Designing a minibinder against a Golgi-associated plant pathogenesis-related protein

The binder covers a largely hydrophobic surface on Golgi-associated plant pathogenesis-related protein 1 from Anthozoa. This surface takes in the target's N-terminal helix, the loop after it, a loop bearing tryptophan and methionine, and a nearby strand with its adjoining loop.

Target sequence: MTIKLIILVLSFNLQACDPKCQLECLKMHNYYRALHDSPPLSCDPELAKSAQSWTDQQAADGRMYHSKWTDQYTESISWKGWGWKGMEKMEGAIPGATRSWYSEIKNDYNYQSGEGNGQAIGHFQAVTWKGEERLGCGLNIKAAGTKAGTFVTAHYAPASHASMDKKKQAPDNIKPRKQPGLCILQLGP

The starting design, an 84-residue helical minibinder: QKNYSDEQLQQVREALIKFMIQAAAVVAASGSEEGISNPLQRRIYRKVKKYLREQGLDPVFDLEKITEEQIREIIEIIIELINN

Backbone model:
């Protein structure tokens, strides 16, 4: 009795993107979107479910890889391994993933052509794309084994790649970054 | 002290090691112990972490060094927290 209760308490699932995690993911995205005049996203439970499912699949496989192509959502993925000695200094998984995706703006993103310097810019486009309206996020905290660390997935709808002419659509969907106002004291929530 | 079988102590040891690693990972991922959303689990993490440090053990890297006597003490810590 007592031992089974202790094991039960120690075994509660610590690994999913719960409502607080979804809210944090949403706030981080909407902070960056506001810098580019993109409307805020809203949380979509079905996208949260699909993002969580894919996050769990990657963690189970010990591999970071995209789900099967679909026109139903755009997908961003992230993985970060453990730095055990620096754990208390580690950036949280959701802020870290979102900042990393957004940071692709530094690859000389050109607002007129929708291109960069040859390095990746697709995650930055996914975070800021005006035509997206809904967001769902997944989180898996893989404690041990192959690719132990944090896996994060975001699903966005309507999908930005459902427009077959993404280069022509980019100027209308991603405006130049505004300078932060004097009262913006932090990135994200 | 209650008599626990070797199997029971091993089951608790395995569950504890997984819990402490996962809790530390949650704290790292969220940037705060408040990332452990279950209040009882958060209190267990804090108390066991403090106990392990007082024993000279790192609560993540020295989990395999926890002795049977220390597992028995951790069981009592958890029981106290369950009972308030």
């Amino acid at each position: 009795m007592t031992i089974k209760l202790i094991i039960l308490v120690l075994s509660f699932n610590l690994q999913a993107c719960d409502p607080k995690c979804q809210l944090e993911c949403l706030k981080m995205h909407n902070y960056y979107r506001a810098l580019h005049d993109s409307p805020p996203l809203s949380c979509d439970p079905e996208l949260a479910k699909s993002a969580q499912s894919w996050t769990d699949q990657q963690a189970a496989d010990g591999r970071m890889y995209h789900s099967k192509w679909t026109d139903q959502y755009t997908e961003s993925i992230s993985w970060k391994g453990w730095g055990w000695k620096g754990m208390e200094k580690m950036e949280g998984a959701i802020p870290g993933a979102t900042r990393s995706w957004y940071s692709e703006i530094k690859n000389d993103y050109n607002y007129q052509s929708g291109e960069g310097n040859g390095q990746a810019i697709g995650h930055f486009q996914a975070v800021t794309w005006k035509g997206e309206e809904r967001l769902g996020c997944g989180l898996n905290i893989k404690a041990a084994g192959t690719k132990a660390g944090t896996f994060v997935t975001a699903h966005y709808a309507p999908a930005s790649h459902a427009s077959m002419d993404k280069k022509k659509q980019a100027p209308d969907n991603i405006k130049p970054r505004k300078q932060p106002g004097l009262c913006i004291l932090q990135l994200g929530p | 002290q209650k008599n626990y079988s070797d199997e029971q102590l091993q089951q608790v040891r395995e569950a504890l090691i997984k819990f402490m690693i996962q809790a530390a990972a949650v704290v790292a991922a969220s940037g705060s112990e408040e990332g452990i959303s279950n209040p009882l689990q958060r209190r267990i993490y804090r108390k066991v972490k403090k106990y392990l440090r007082e024993q000279g053990l790192d609560p993540v890297f020295d989990l395999e060094k926890i002795t049977e006597e220390q597992i028995r003490e951790i069981i009592e810590i958890i029981i106290e927290l369950i009972n308030n």

All structures and binding effects described here are computed, and none is measured. Each variant is made from the baseline, meaning the best design so far, and compared with it. Residues belong to the binder unless marked as the target's.

Problem: What happens with Y4→F in the opening loop and Q11→N in helix 1?

Solution: Predicted affinity is about the same, so neither change is kept. Either ring rests against target I3, suggesting that the tyrosine hydroxyl adds little. Q11 grazes target I3 and I7, while the shorter asparagine grazes only I7.

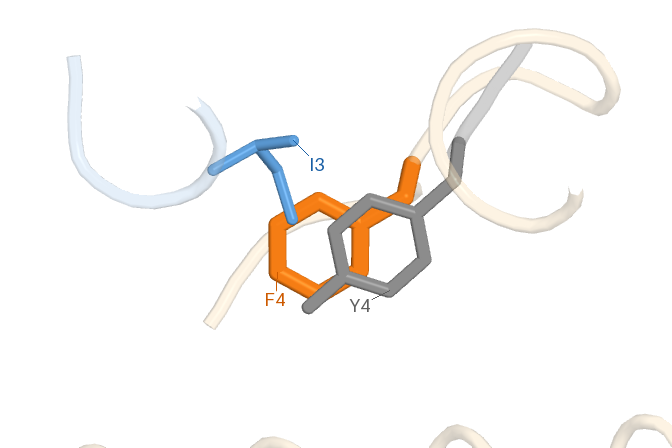
Y4→F beside target I3, with the old side chain gray, the new one orange and target residues blue. Each close-up shows one of several predicted models, with close polar atoms joined by dashes; the text goes by what most predictions agree on, which may be fewer bonds.

Problem: How does the design fare with L40→I in helix 2 and F61→N in a loop?

Solution: The prediction is level, and the baseline stays. Position 40 loosens against target V9, and position 61 leaves target K85. New contacts may compensate: Q22 meets target L14 and hydrogen-bonds to the backbone of target I141, while I82 reaches target V9.

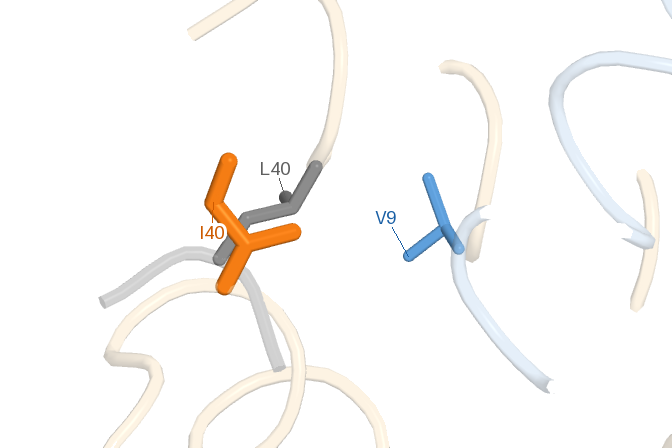
L40→I beside target V9.

Problem: Does I21→L in helix 1 make a difference?

Solution: The modelled interaction hardly changes, and leucine is not adopted. It gives up isoleucine's contacts with target W84 and A143, and A25 and A29 also lose packing, although I82 gains target V9. The lost contacts appear to matter little here.

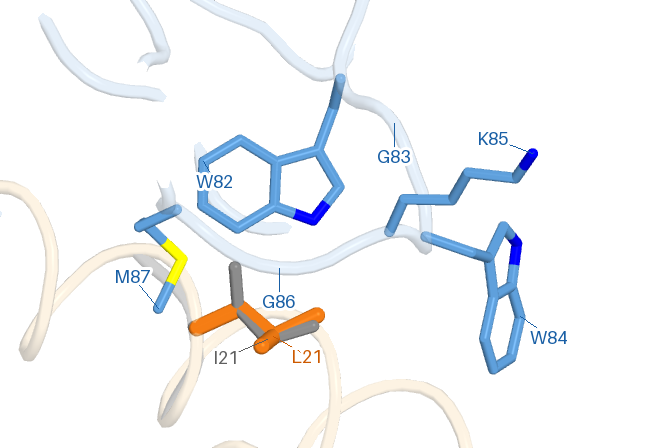
I21→L near target W82, W84 and M87, with the old binder overlaid on the new pose.

Problem: What follows from combining L16→I, F19→A and V27→L in helix 1?

Solution: The variant is expected to bind about as well and is set aside. Position 16 still skims target L10, and position 27 has no lasting contact either way. A19 keeps target L10 but trades target L14 for F12. Q22 now meets target L14 and A23 meets target F12, so neighbours may make up for the missing ring.

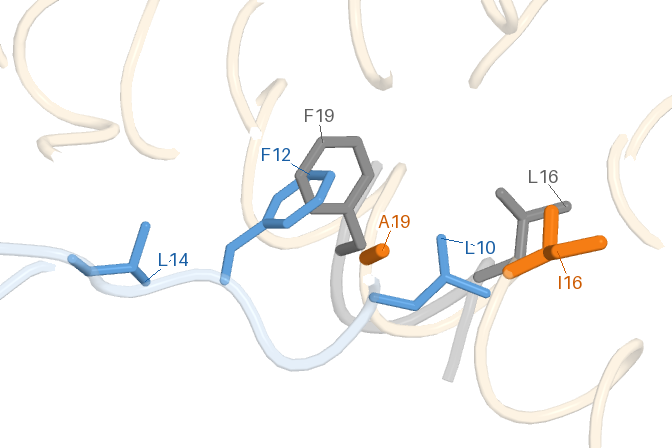
F19→A and L16→I with target L10, F12 and L14.

Problem: What is the effect of adding charges through Q11→E in helix 1 and F61→K in a loop?

Solution: Predicted binding holds steady, leaving the baseline in place. E11 lies closer against target I7 than glutamine does, while K61 loses the ring's contact with target K85 and only brushes target M87. The changes could each be neutral or could offset one another.

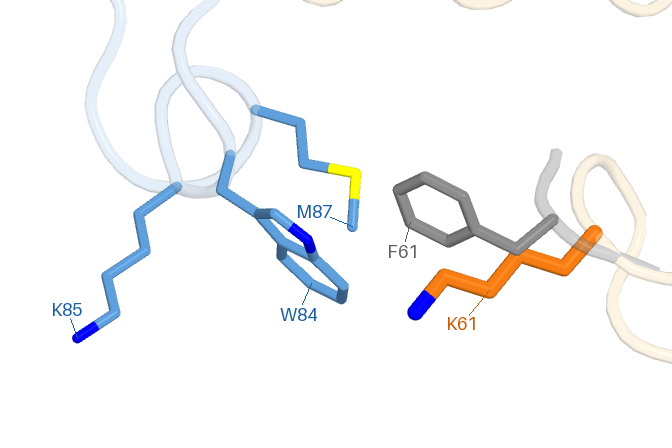
F61→K near target W84, K85 and M87.

Problem: How does K18→Q in helix 1 affect the design?

Solution: It is predicted to boost binding greatly and enters the baseline. Lysine has no stable partner, whereas glutamine settles against target A144. I21 also gains target M87 and Q22 gains target W82 and A143, though A29 leaves target I141. A shorter, neutral side chain probably suits this alanine-rich loop because it avoids the cost of stripping water from a charge.

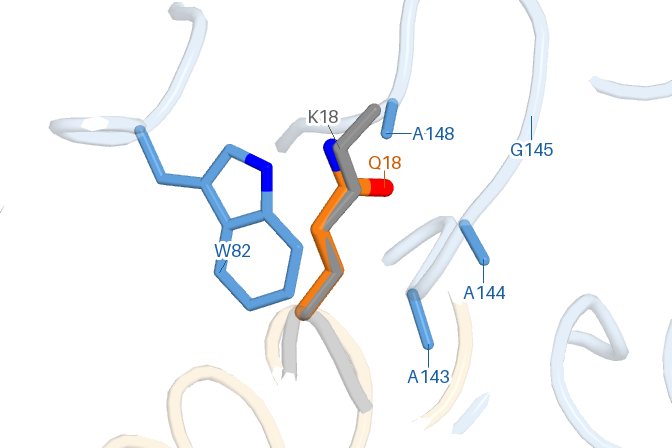
K18→Q near target A143, A144 and G145, with the old binder overlaid on the new pose.

Problem: With Q18 in place, what does I21→K in helix 1 do?

Solution: The variant ties in the prediction, so I21 stays. Lysine retains target M87 and adds target W84, plausibly using its long hydrocarbon stem. Q18 gains a hydrogen bond to the backbone of target G145 and I36 meets target L14, while V26 leaves target Q15. Extra contacts need not raise predicted affinity.

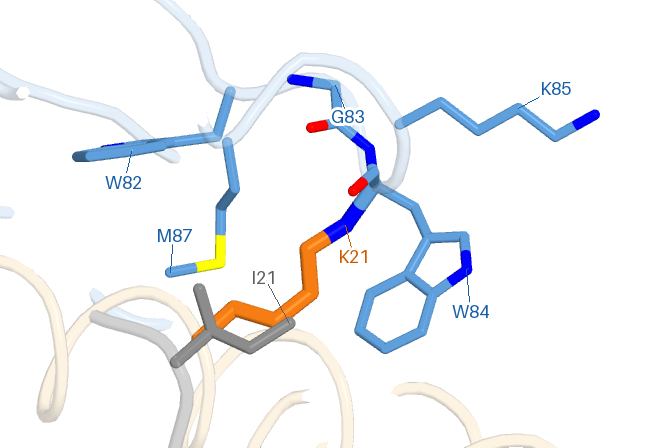
I21→K with target W82, W84 and M87.

Problem: What comes of A23→S, A25→L and V26→T, all in helix 1?

Solution: Predicted affinity is far lower, and the changes are dropped. In the baseline, V26 nestles among target L14, Q15 and I141, A23 grazes target L14, and A25 has no consistent contact. The variant cannot be placed reliably. Hydroxyls in a greasy patch or crowding by leucine might be responsible, but no single change can be blamed.

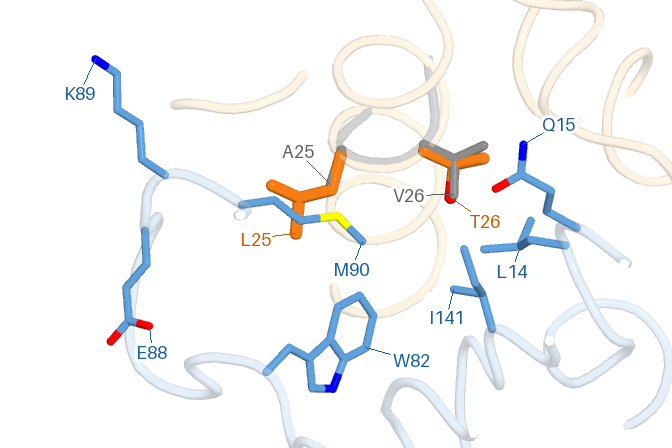
A25→L and V26→T near target L14, Q15, W82 and I141, with the variant overlaid on the earlier pose.

Problem: How does S37→N, in the loop after helix 1, compare with the baseline?

Solution: It comes out far behind in the prediction and is not kept. S37 pairs backbone to backbone with target L14, touches target Q15 and hydrogen-bonds to the backbone of target A16. N37 replaces all this with a hydrogen bond to target Q15. The binder shifts, and Q18, Q22 and V26 lose packing. In this setting, the larger side chain seems to unseat the loop.

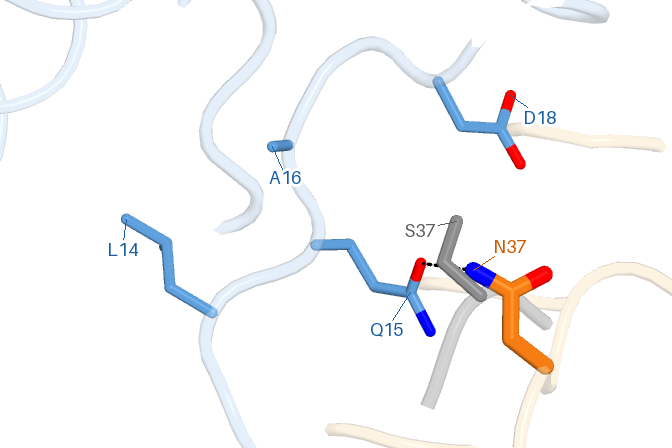
S37→N with target L14, Q15, A16 and D18.

Problem: What results from G35→M in that loop together with L40→W in helix 2?

Solution: The modelled interaction gets much weaker, so the baseline stands. G35 hydrogen-bonds through its backbone to target Q15, whereas methionine merely skims target L14, Q15 and K20. S37 loses its bond to target A16, and I21 leaves target M87. Since W40 still covers target V9, the loss of glycine's flexibility is a plausible cause, though it is not isolated.

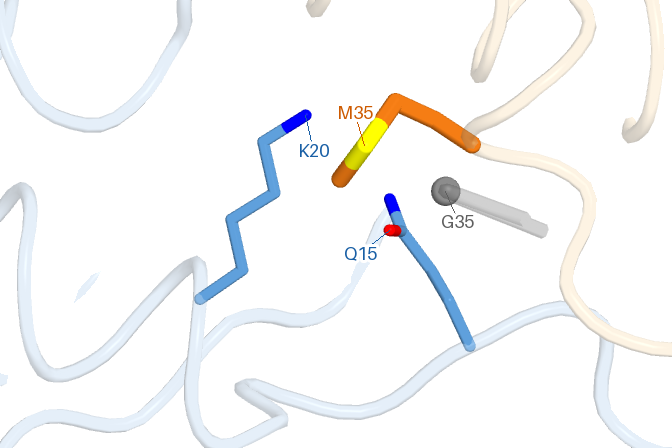
G35→M beside target Q15 and K20.

Problem: What if S37→N is paired with its loop neighbour N38→F?

Solution: The pair is predicted to diminish binding sharply and is discarded. F38 lies against target F12 and L14, which asparagine only brushes, but N37 exchanges serine's contacts for a hydrogen bond to target D18. The binder moves, and despite new hydrogen bonds from Q22, packing is lost at Q18, F19 and I21. Local gains apparently cannot repay the displacement.

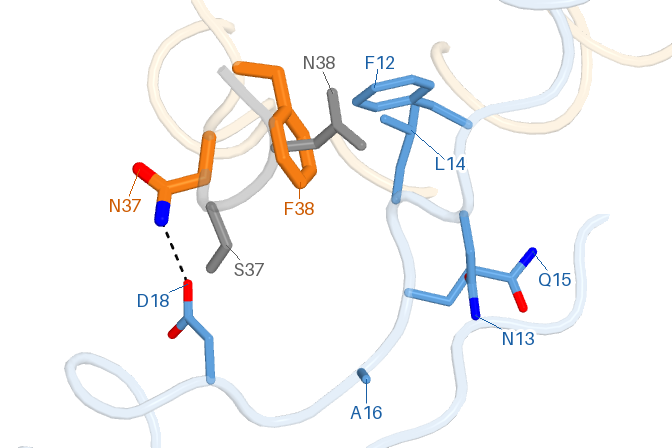
S37→N and N38→F along target F12 to A16 and D18.

Problem: How do I44→W in helix 2 and I82→V in helix 3 fare?

Solution: This variant is expected to be a much weaker binder and goes no further. In the baseline, I44 lightly touches target V9 and L10, and I82 sits against target L5 and V9. Tryptophan may be too bulky or valine too short, but without a dependable model of the complex both ideas are guesses.

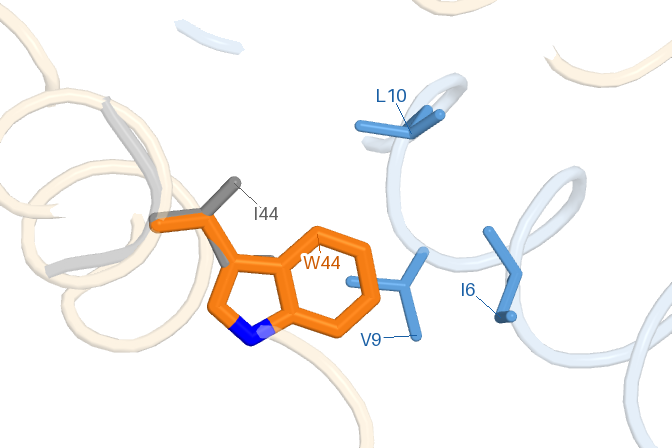
I44→W near target I6, V9 and L10, with the variant overlaid on the earlier pose.

Problem: What happens when helix 1 takes Q8→E, Q18→K and I21→K?

Solution: Predicted affinity is much lower, and the baseline is retained. E8 keeps target I3, but positions 18 and 21 lose target A144 and M87, respectively, as the binder shifts. Lysine at 18 is the likeliest cause, given the large effect of the opposite change alone, though the others may contribute.

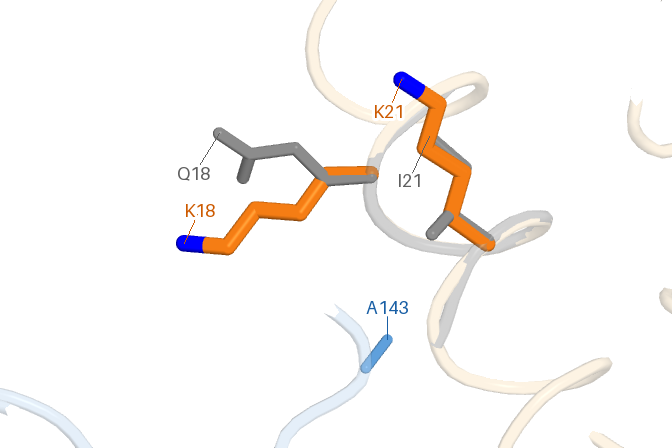
Q18→K and I21→K near target A143, with the old binder overlaid on the new pose.

Problem: What does Q22→T in helix 1 do alongside the loop changes S37→N and N38→F?

Solution: The variant comes out far ahead in the prediction, and all three changes join the baseline. T22 keeps glutamine's contacts with target W82 and A143, adds target L14 and hydrogen-bonds to the backbone of target A143. N37 now preserves serine's contacts, F38 spreads along target F12 to A16, and Q18 bonds to the backbone of target G145.

Only Q22→T separates this variant from the earlier loop pair, so threonine makes the difference in this setting. Its compact side chain, with both a methyl and a hydroxyl, may seat helix 1 in a way that lets the loop stay aligned.

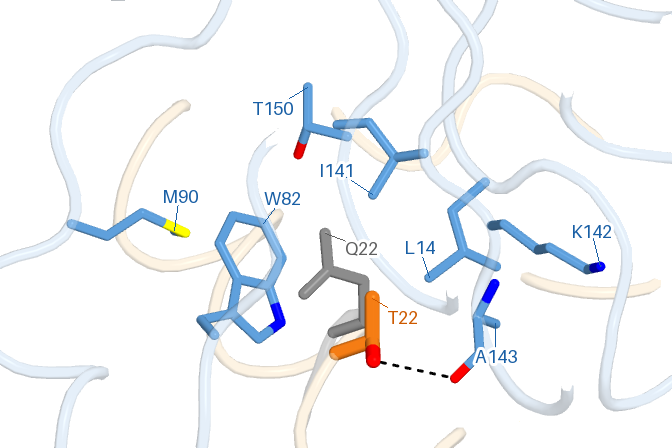
Q22→T among target L14, W82, I141 and A143.

Problem: On this baseline, what is the effect of Q11→E alone in helix 1?

Solution: The modelled interaction gets far weaker, so Q11 stays. Both side chains rest on target I7, and V26 gains target Q15, so the contacts do not explain the result. Charge beside a hydrophobic helix may be costly, but the level prediction for the same change with F61→K suggests that any cost depends on context.

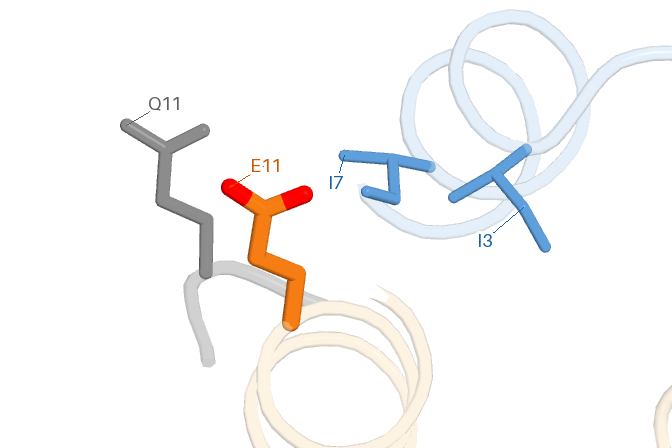
Q11→E beside target I3 and I7.

Problem: Where do the loop changes F38→N and V60→D leave the design?

Solution: Predicted affinity is roughly unchanged, and the baseline keeps F38 and V60. N38 only skims the target loop that phenylalanine covers, and D60 loses target M87. Elsewhere, A15 and L16 leave target L10, Q18 trades target A144 for W82, and Q41 bonds to the backbone of target F12. The broad contact made by F38 thus appears dispensable.

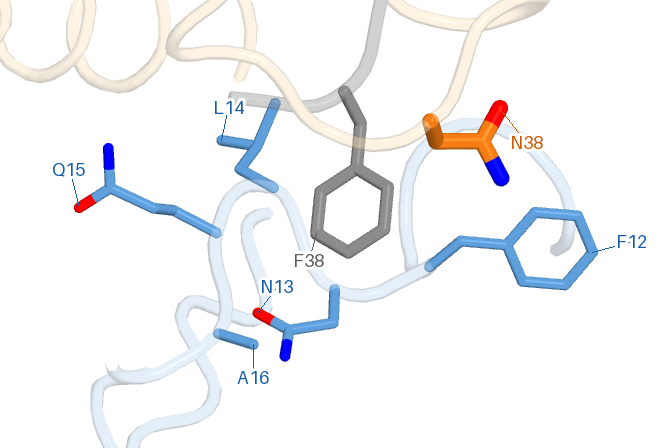
F38→N along target F12 to A16.

Problem: How does the design respond to A15→F and I21→K in helix 1?

Solution: Predicted affinity is higher, and both changes are carried forward. F15 keeps alanine's contacts with target I7 and L10 and extends to target S11, A144 and G145, bridging two parts of the site. K21 retains target W84, hydrogen-bonds to its backbone and adds target M87. I21→K alone is neutral on an earlier baseline, which points toward the ring without isolating it.

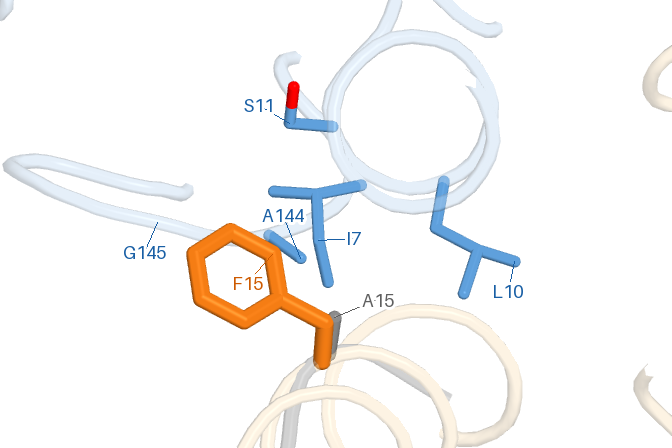
A15→F among target I7, L10, S11, A144 and G145.

Problem: What follows from L16→K in helix 1 and I78→L in helix 3?

Solution: Together they are predicted to diminish binding greatly, and neither is kept. In the baseline, L16 and I78 both meet target L10, and I78 also meets target I6. The variant yields no trustworthy arrangement. Burying lysine's charge in this hydrophobic cluster is a likely cause, although leucine's different branching could also matter.

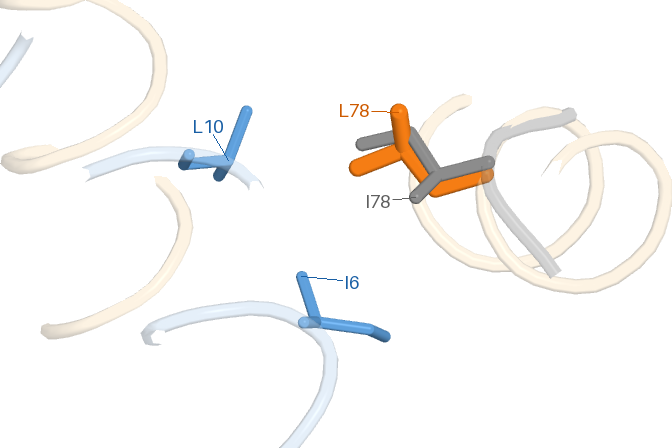
I78→L near target I6 and L10, with the variant overlaid on the earlier pose.

The best design overall carries A15→F, K18→Q, I21→K, Q22→T, S37→N and N38→F. It is expected to be a much stronger binder than the starting design, and its interface is modelled with confidence.

Final sequence: QKNYSDEQLQQVREFLIQFMKTAAAVVAASGSEEGINFPLQRRIYRKVKKYLREQGLDPVFDLEKITEEQIREIIEIIIELINN

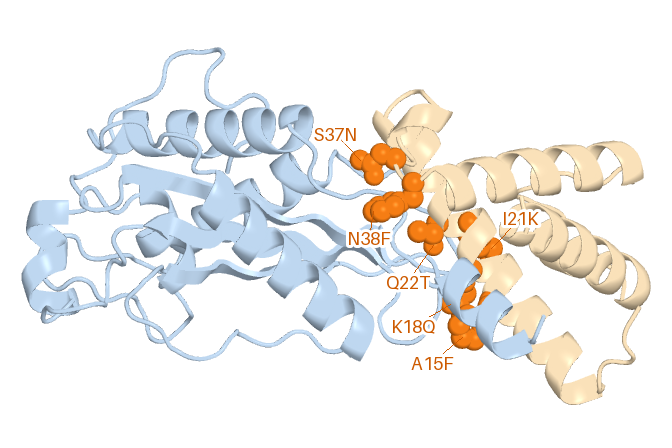
The final complex, with the target pale blue, the binder pale orange and side chains that differ from the start as orange spheres.

The predictions favor a hydrophobic face against the target's N-terminal helix. V12, F15, L16, F19, L40, I75, I78, I79 and I82 cover its aliphatic residues, with neutral Q11 alongside. The clearest gains come beside target A143 to G145, where uncharged glutamine at 18 and compact threonine at 22 combine packing with hydrogen bonds to the target's backbone. An aromatic ring at 15, together with lysine at 21 against target W84 and M87, adds further predicted affinity.

They also favor a loop that follows target L14 to A16 closely, with glycine at 35 and backbone pairing at 37. Asparagine holds that pairing only in variants that have T22. Positions 4, 21, 38, 60 and 61 appear more tolerant. The predictions argue against lysine at 18, glutamate at 11 in the later setting, and asparagine at 37 combined with Q22. Less certainly, because the changes come in groups, they discourage charge at 16, added bulk at 25, 35 or 44, and polar side chains at 23 and 26.